# Side-chain swaps in a nanobody against cyanophage Pam3 gp18

The target is a cyanophage baseplate Pam3 plug gp18 domain-containing protein from an unclassified member of the Caudoviricetes, and the binder is a 118-residue nanobody. All structures and binding outcomes here come from computer prediction, with no laboratory measurement behind them.

Target sequence: MAQYLKIDLVEKYNNSYSVILEEVEYRIEIKYNRRNDGWYLSFYDPQTYDLDADDNSDSMILGGKKLMPNQNILWRSNDDRLPTGVLAPMDTTRSENPAPVSLDNLGTSKQYELIYFTRQQVIDSQDG

Starting design: EVQLQASGGGLVQPGGSLRLSCAASGISPGFGVRSWYRQAPGKQREVVATIVGDDFTKYQDSVEGRFTISRDMAKNTVYLQMNSLKPEDTAVYFCNASPILDLNEQYWGQGTQVTVSS

Predicted structure:
């Protein structure tokens, strides 16, 4: 089933969420980079992730994927621990030339919403 | 060639109901992310409802509880049941499909006019 990730921007530039994707729990971080005006998403193992630590690189499964309009964040990732579906910031305005994913346009009810589509939904929706 | 054809629009009084249909050809009945959009004069198109598969649905807040998106796999048709219609629902309604593997690719249907007026 498709699943929307709710993004609460409590820490404006660095946000961390616990999510369940296809019955597996993950810790994700969504961090803003002012130099590039872009958001980056990382996946972590929740069993080893420490909310109080400054450095969670030992827990990292996938690091620093830039959020691009309508693009699958998991594309070309080979790690068996990752979910097998599609996770993408979907442009809800369906623009022909969508603006980059940036500081103010990502989140629930904003231009870009993070949507996860399950592996089965991808399979069922393929057209030849 | 992918073709989407929206129909079922019309003139209705406030509080009334309409059912829109989007018949598809050139794509499988299970294809992609399917959505209804609407566009009032002078305004940008906005997403109204989205369905993936048979049971994932998402609605714009202003229509949730009043509109229902559904699909008929045998007819390759997606529906929008619109109840408790209000004047602010007046718009041209369009259906849309996008492949899950390439959300930048979009197929649009011709619109159908919905007018809610006394």
């Amino acid at each position: 089933m498709a699943q929307y990730l709710k993004i609460d921007l409590v820490e404006k530039y660095n946000n961390s969420y616990s999510v369940i994707l296809e019955e597996v729990e993950y810790r994700i971080e969504i961090k803003y980079n002012r130099r590039n005006d872009g958001w980056y998403l990382s996946f972590y193992d929740p069993q080893t992730y420490d909310l109080d630590a400054d450095d969670n690189s030992d827990s990292m499964i996938l690091g620093g994927k830039k959020l691009m309009p309508n693009q699958n964040i998991l594309w070309r990732s080979n790690d068996d621990r990752l979910p097998t579906g599609v996770l993408a910031p979907m442009d809800t305005t369906r623009s022909e030339n969508p603006a980059p994913v940036s500081l103010d346009n990502l989140g629930t009810s904003k231009q870009y919403e993070l949507i996860y589509f399950t592996r089965q939904q991808v399979i069922d929706s393929q057209d030849g | 060639e992918v073709q989407l054809q929206a129909s079922g629009g019309g003139l209705v009084q406030p509080g009334g109901s309409l059912r829109l249909s989007c018949a598809a050809s050139g794509i499988s009945p299970g294809f992609g992310v399917r959505s209804w959009y609407r566009q009032a004069p002078g305004k940008q198109r906005e997403v109204v409802a989205t369905i993936v598969g048979d049971d994932f649905t998402k609605y714009q807040d202003s229509v949730e509880g009043r509109f229902t998106i559904s699909r008929d796999m045998a007819k390759n048709t997606v529906y929008l049941q619109m109840n408790s219609l209000k004047p602010e629902d007046t718009a041209v309604y369009f259906c849309n499909a996008s492949p899950i593997l390439d959300l930048n690719e979009q197929y649009w249907g011709q619109g159908t006019q919905v007018t809610v007026s006394s």

Numbering is sequential along each chain and follows no antibody scheme.

In the starting design, CDR3 makes the broadest contact. Its I100 and L101 lie against the target's C-terminal helix, with I100 also reaching strand residues V86 and F117. Binder L103 rests on target N70, M90 and F117. The target's loop residue R94 takes hydrogen bonds from binder S98 and the L103 backbone, while binder N104 bonds to target N70.

In CDR2, F56 covers target A2 and Y4, and K58 forms a salt bridge with target E113. In CDR1, F31 touches D127 near the target's end. Each trial is compared with the working design, the best one found up to that point.

## Trial 1: G32R and F56Q

Swapping G32R in CDR1 and F56Q in CDR2 leaves computed binding about level. R32 forms a salt bridge with target D124, where glycine only grazed S125. Q56 largely gives up the ring's contact with target A2 and Y4. A gain and a loss may cancel, but the trial cannot separate them. Neither swap is kept.

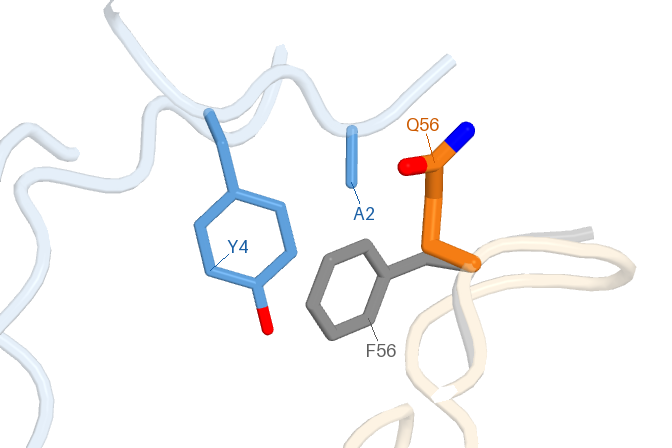
F56Q near target A2 and Y4, with the old binder overlaid on the new pose, the old side chain gray, the new one orange and target residues blue. Here and below, any dashes link polar atoms that lie close in one sampled model; the description keeps to bonds found in a majority of the models.

## Trial 2: F56Y

With F56Y alone, the nanobody is predicted to bind better. The ring still meets target Y4, now lies against M90 and I115 in place of A2, and hydrogen-bonds to E113. Tyrosine plausibly suits this spot because it offers both a greasy face for the strands and a hydroxyl for the nearby carboxylate. Y56 enters the working design.

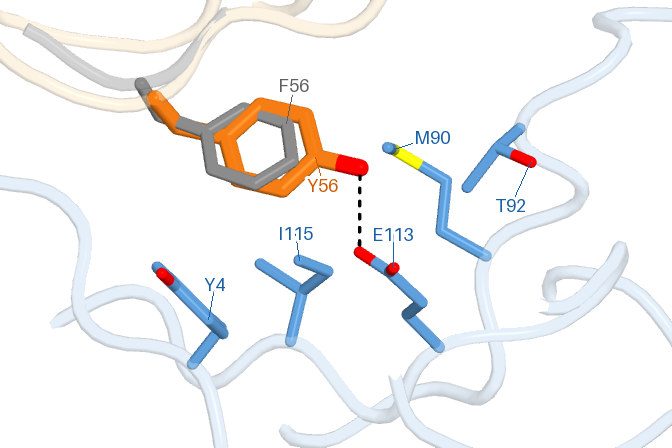
F56Y among target Y4, M90, T92, E113 and I115, with the old binder overlaid on the new pose.

## Trial 3: Y56V

Y56V makes little difference to predicted binding. Valine loses the bond to target E113 and the contacts with M90 and I115, sitting against A2 and Y4. Binder K58 picks up target Y4 and binder I100 picks up V122, which may compensate. The tyrosine's bond therefore looks dispensable here, though Y56 stays.

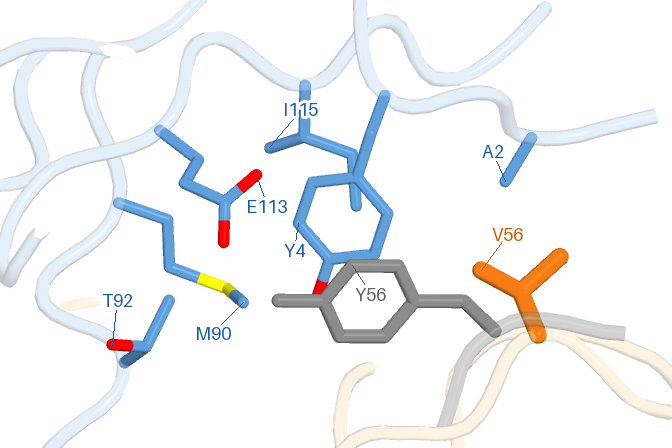
Y56V with target A2, Y4, M90, T92, E113 and I115.

## Trial 4: T50D and K58T

The CDR2 pair T50D and K58T is predicted to diminish binding sharply. Threonine at 58 touches target Y4 but gives up the lysine's salt bridge to E113 and its contact with T92. Binder Y56 also loses its bond to E113. D50 only skims the target and forms no salt bridge with the nearby R94.

Leaving E113 without these partners could be costly, as could placing an unpaired acid at the interface. The blame cannot be divided, and both swaps are dropped.

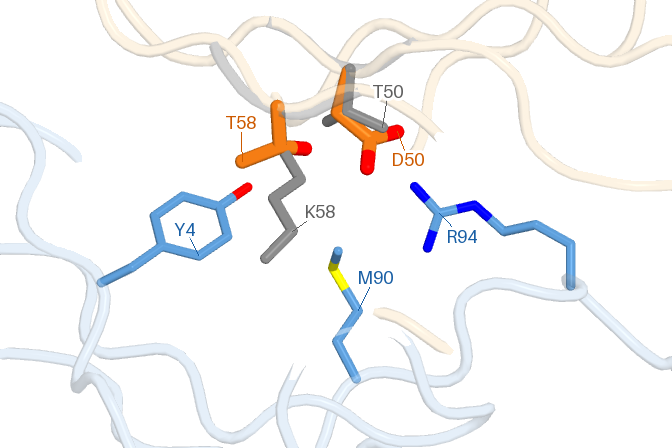
T50D and K58T near target Y4, M90 and R94, with the old binder overlaid on the new pose.

## Trial 5: G30H and E105V

Computed binding goes up with G30H in CDR1 and E105V in CDR3. Histidine rests against D124 on the target's helix, where glycine only brushed S125, and nearby binder S28 gains contact with S125. Position 105 has no lasting target contact as either residue.

Better coverage of the helix is one explanation. Removing a negative charge could also help against this acidic target, so neither swap gets sole credit. Both join the working design.

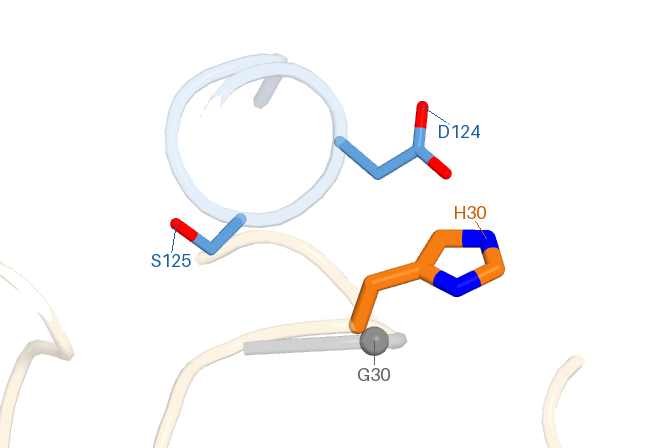
G30H beside target D124 and S125.

## Trial 6: Y56A

Predicted binding holds roughly steady under Y56A. In this working design, the tyrosine touches target Y4 and K6 and bonds to E113, whereas alanine scarcely reaches Y4. Binder V33 gains contact with target M90 and binder V52 with I115, so neighbors may make up for the missing ring. The working design retains Y56.

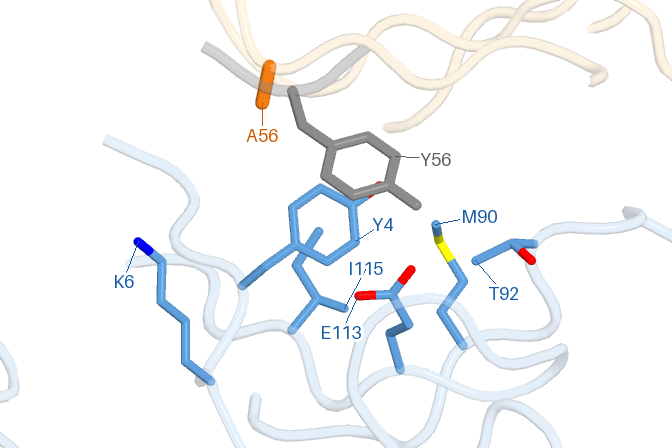
Y56A with target Y4, K6, M90, T92, E113 and I115.

## Trial 7: G53S

The G53S variant, changed in CDR2, is expected to be a stronger binder. Neither glycine nor serine holds a contact with the target, and elsewhere binder K58 loses its hydrogen bond to target T92 and I100 its contact with V122. The contacts do not explain the gain, though serine may restrict a flexible loop. S53 is carried forward.

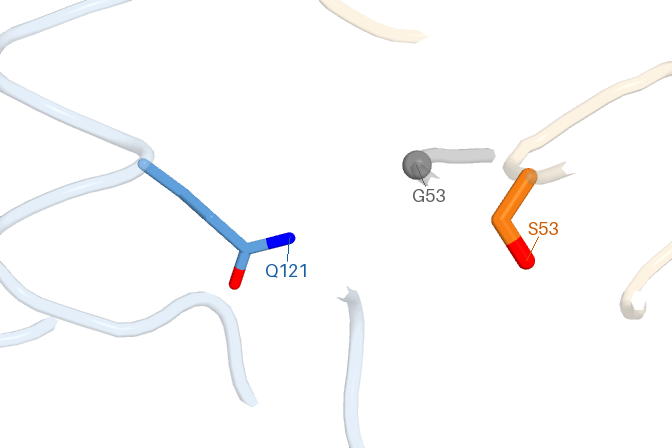
G53S shown with target Q121.

## Trial 8: S98I

Computed binding falls steeply with S98I in CDR3. Isoleucine lies against target R94 but cannot supply the serine's hydrogen bond. Binder T50 loses contact with R94, and N104 loses both its bond to the target's P69 backbone and its close fit against N70. The branched side chain seems to disturb the seating of CDR3, and the swap is discarded.

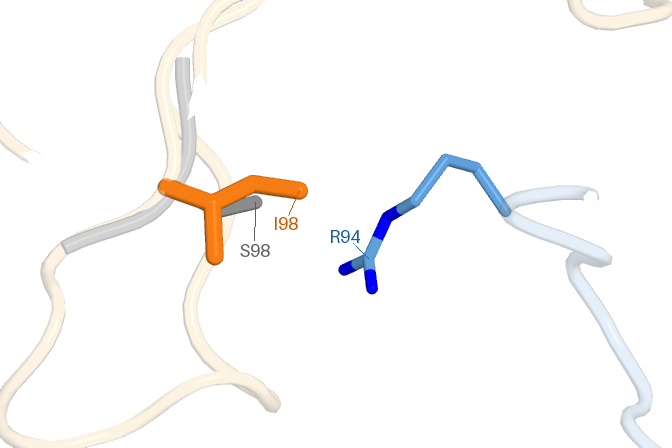
S98I beside target R94.

## Trial 9: Q106V

Q106V, further along CDR3, is predicted to bind worse. Glutamine lightly touches the target loop at R94, S95 and E96, while valine has no lasting contact. A long polar side chain may suit this charged edge, but such faint contacts explain the loss only in part. Q106 remains.

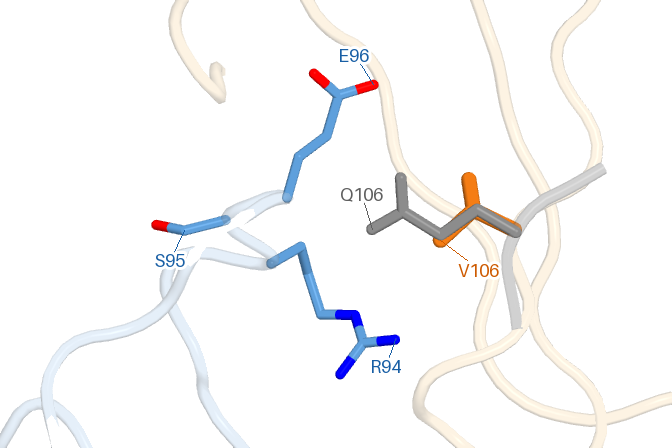
Q106V near target R94, S95 and E96.

## Trial 10: S98D

With S98D, the design is expected to be a much weaker binder. Aspartate does form a salt bridge with target R94, yet binder L103 loses target M90 and N104 again loses the P69 backbone bond. Since a greasy and an acidic replacement both fare badly, the likely requirement is serine's small size and particular bonding geometry. S98 is retained.

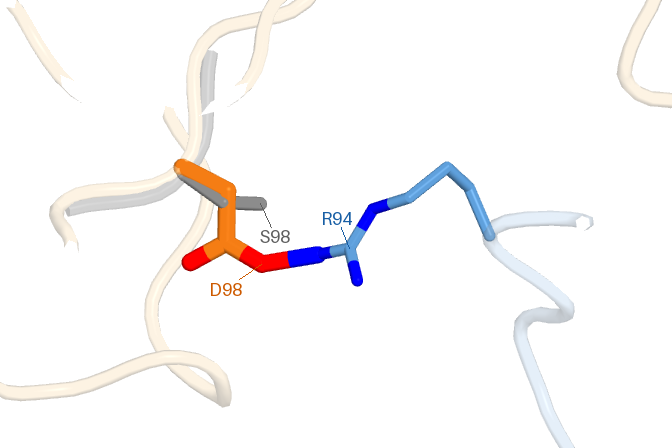
S98D beside target R94.

## Trial 11: S35Q

S35Q, at the end of CDR1, is predicted to diminish binding greatly. Serine only grazes target R94, while glutamine presses against it. Binder T50 loses R94, I100 loses target S125, and N104 loses the P69 backbone bond, although K58 gains hydrogen bonds. The longer side chain may crowd the space R94 occupies, so it is not adopted.

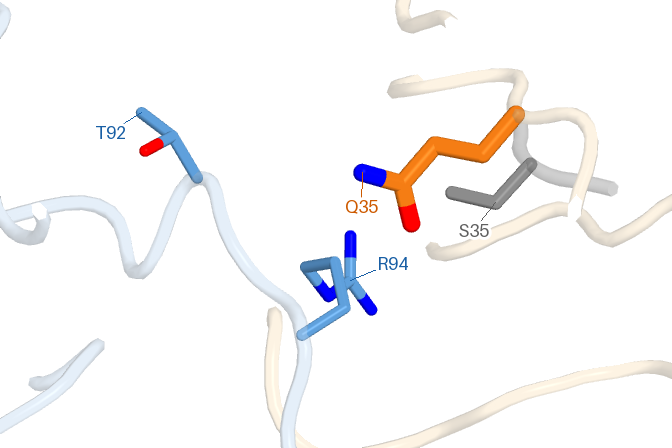
S35Q near target T92 and R94.

## Trial 12: S35P

At the same position, S35P leaves predicted binding essentially unchanged. Proline also meets target R94, and the same T50 and I100 contacts disappear, so those losses alone are unlikely to explain the previous trial. This time binder N104 keeps its bond, and the backbones of H30 and D55 gain bonds to target Q121 and Y4. A compact residue appears tolerable here, but S35 stays.

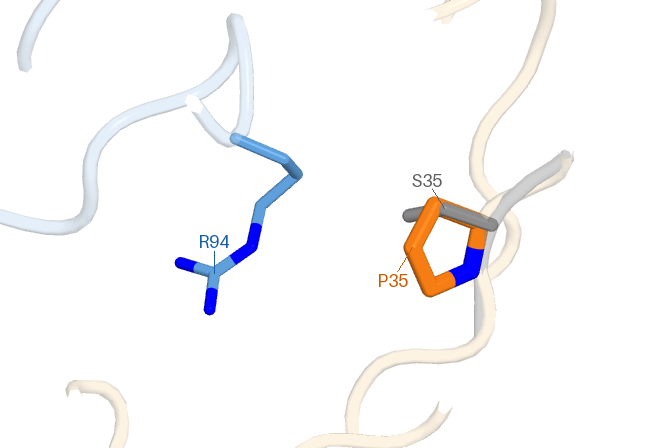
S35P beside target R94.

## Trial 13: D55E

Computed binding hardly moves with D55E in CDR2. Aspartate only brushes target M1, and the longer glutamate makes no persistent contact. This peripheral position seems indifferent to the length of the acid, and the working design keeps D55.

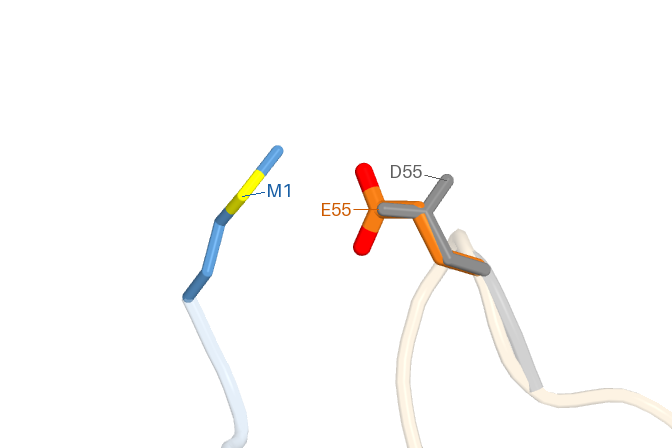
D55E near target M1.

## Trial 14: N104K

The CDR3 swap N104K is predicted to bind about as well as the working design. Lysine gives up the hydrogen bonds to target N70 and the P69 backbone and lies along N70 and Q71. Binder Q106 gains a bond to the target's R94 backbone.

The P69 bond is thus not essential in itself, and its loss in earlier trials may be a symptom of a disturbed CDR3. N104 is left in place.

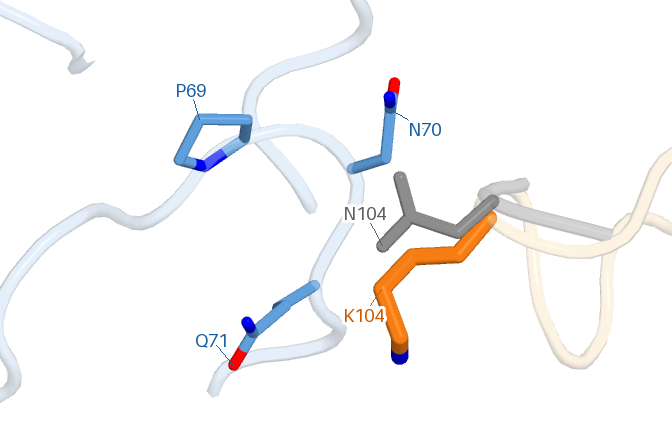
N104K with target P69, N70 and Q71.

## Trial 15: Y56A

Y56A, now made in the design carrying S53, sends computed binding down. Here the tyrosine covers target Y4, M90 and I115 and bonds to E113, while alanine only skims A2 and Y4. Binder V33 gains target M90 and F117, but T50 loses R94 and K58 loses T92.

The same swap was neutral in trial 6, where the ring was not resting on M90 and I115. Valine gave up those contacts without penalty in trial 3, however, so the ring's value probably depends on both its surroundings and its replacement. Y56 is kept.

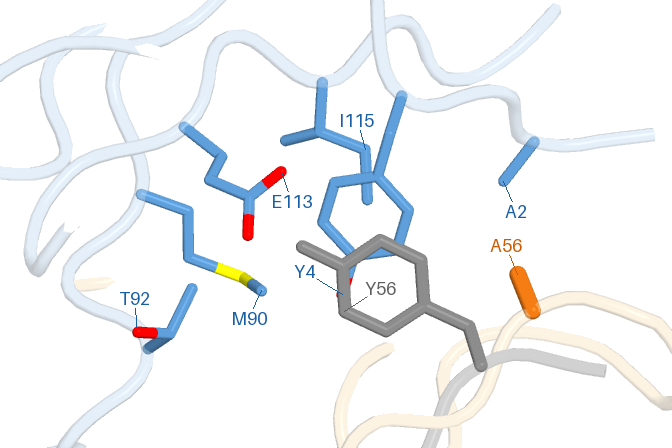
Y56A with target A2, Y4, M90, T92, E113 and I115.

## Trial 16: L101Q

L101Q in CDR3 has no clear effect on predicted binding. Glutamine lies against target V122 and Q126 just as leucine does, though neighboring binder I100 loses S125. This part of the helix apparently accepts a polar side chain of similar reach. The working design continues with L101.

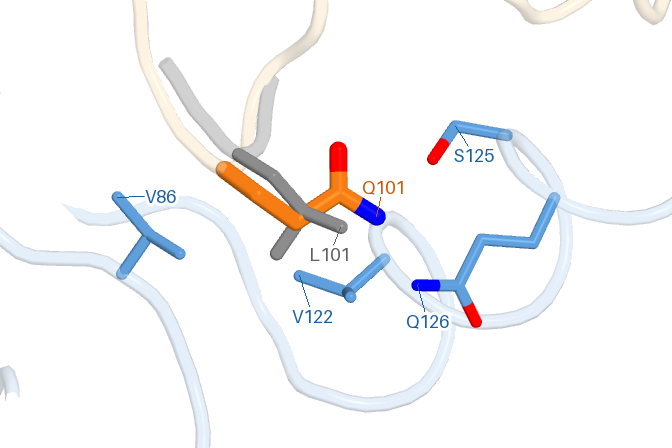
L101Q with target V86, V122, S125 and Q126.

## Trial 17: S98F and L103F

Together, S98F and L103F in CDR3 are expected to make a far weaker binder. F98 rests on target R94 without the serine's hydrogen bond. F103 keeps target N70 and M90 but loses the backbone bond to R94, and binder S28 loses its hold on the helix.

The other swaps at 98 make S98F a reasonable suspect, but the effect of L103F alone is unknown. Neither is carried forward.

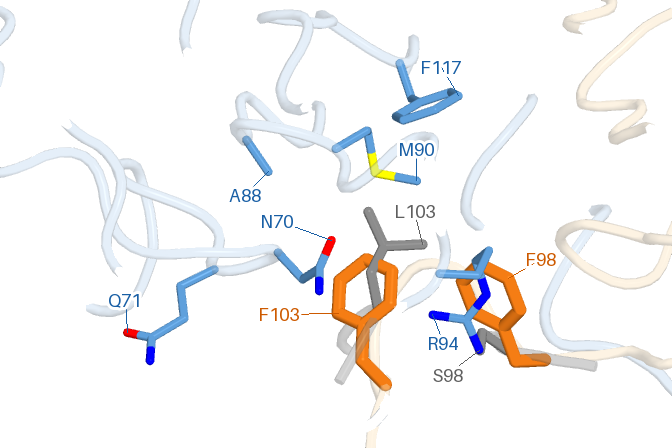
S98F and L103F with target N70, Q71, A88, M90, R94 and F117.

## Trial 18: S28Q and L103E

Computed binding drops heavily with S28Q in CDR1 and L103E in CDR3, and the nanobody settles in a different position. Q28 gives up the bond to the target's D124 backbone and the contact with S125, only grazing G128. E103 bonds to target N70 but loses M90 and the backbone bond to R94, and its charge lands near target D91.

Binder V52 and Y56 also lose M90. An acid beside a hydrophobic patch and another acid is plausibly unfavorable, though S28Q may share the blame. Both swaps are rejected.

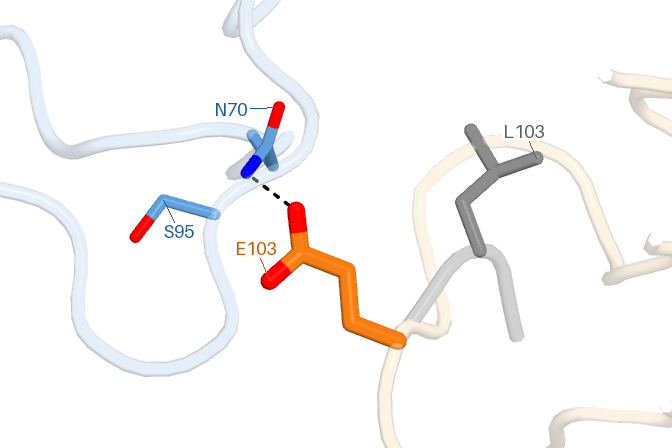
L103E near target N70 and S95, with the old binder overlaid on the new pose.

## The resulting design

The best design overall is the one from trial 7, carrying G30H, G53S, F56Y and E105V. It is predicted to bind far better than the start, and its interface is modelled with confidence.

Final sequence: EVQLQASGGGLVQPGGSLRLSCAASGISPHFGVRSWYRQAPGKQREVVATIVSDDYTKYQDSVEGRFTISRDMAKNTVYLQMNSLKPEDTAVYFCNASPILDLNVQYWGQGTQVTVSS

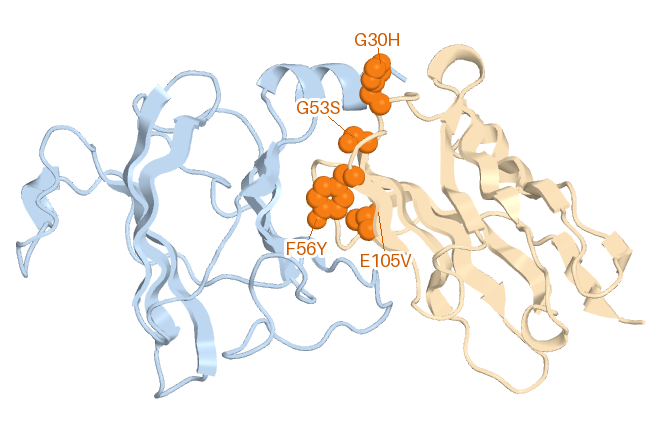
The whole final complex, with the target pale blue, the binder pale orange and side chains that differ from the start as orange spheres.

## What this target wants from a binder

The predictions favor a close, uncrowded fit around target R94. Binder S98 and the L103 backbone bond to it, T50 lies against it, and framework Y37 bonds to its backbone. Position 98 does best as serine, 35 as a compact residue, and 106 as glutamine over valine. Framework R45 and W108 engage target E96 on the same loop, though neither was varied.

On the target's strands, the modelled interface uses hydrophobic binder residues V52, I100 and L103 to cover V86, M90 and F117. Tyrosine is favored at 56, although smaller residues sometimes match it, and K58 pairs with target E113. Along the helix, binder S28, H30, I100 and L101 supply the contacts. S53 and the H30–V105 pair are worth keeping, even though 53 and 105 make no lasting contact themselves.

Positions 55, 101 and 104 each tolerate the swap tried. The predictions argue against larger side chains at 98, even an acid that pairs with R94, and against glutamine at 35. They also disfavor T50D with K58T, and S28Q with L103E, each judged only as a pair.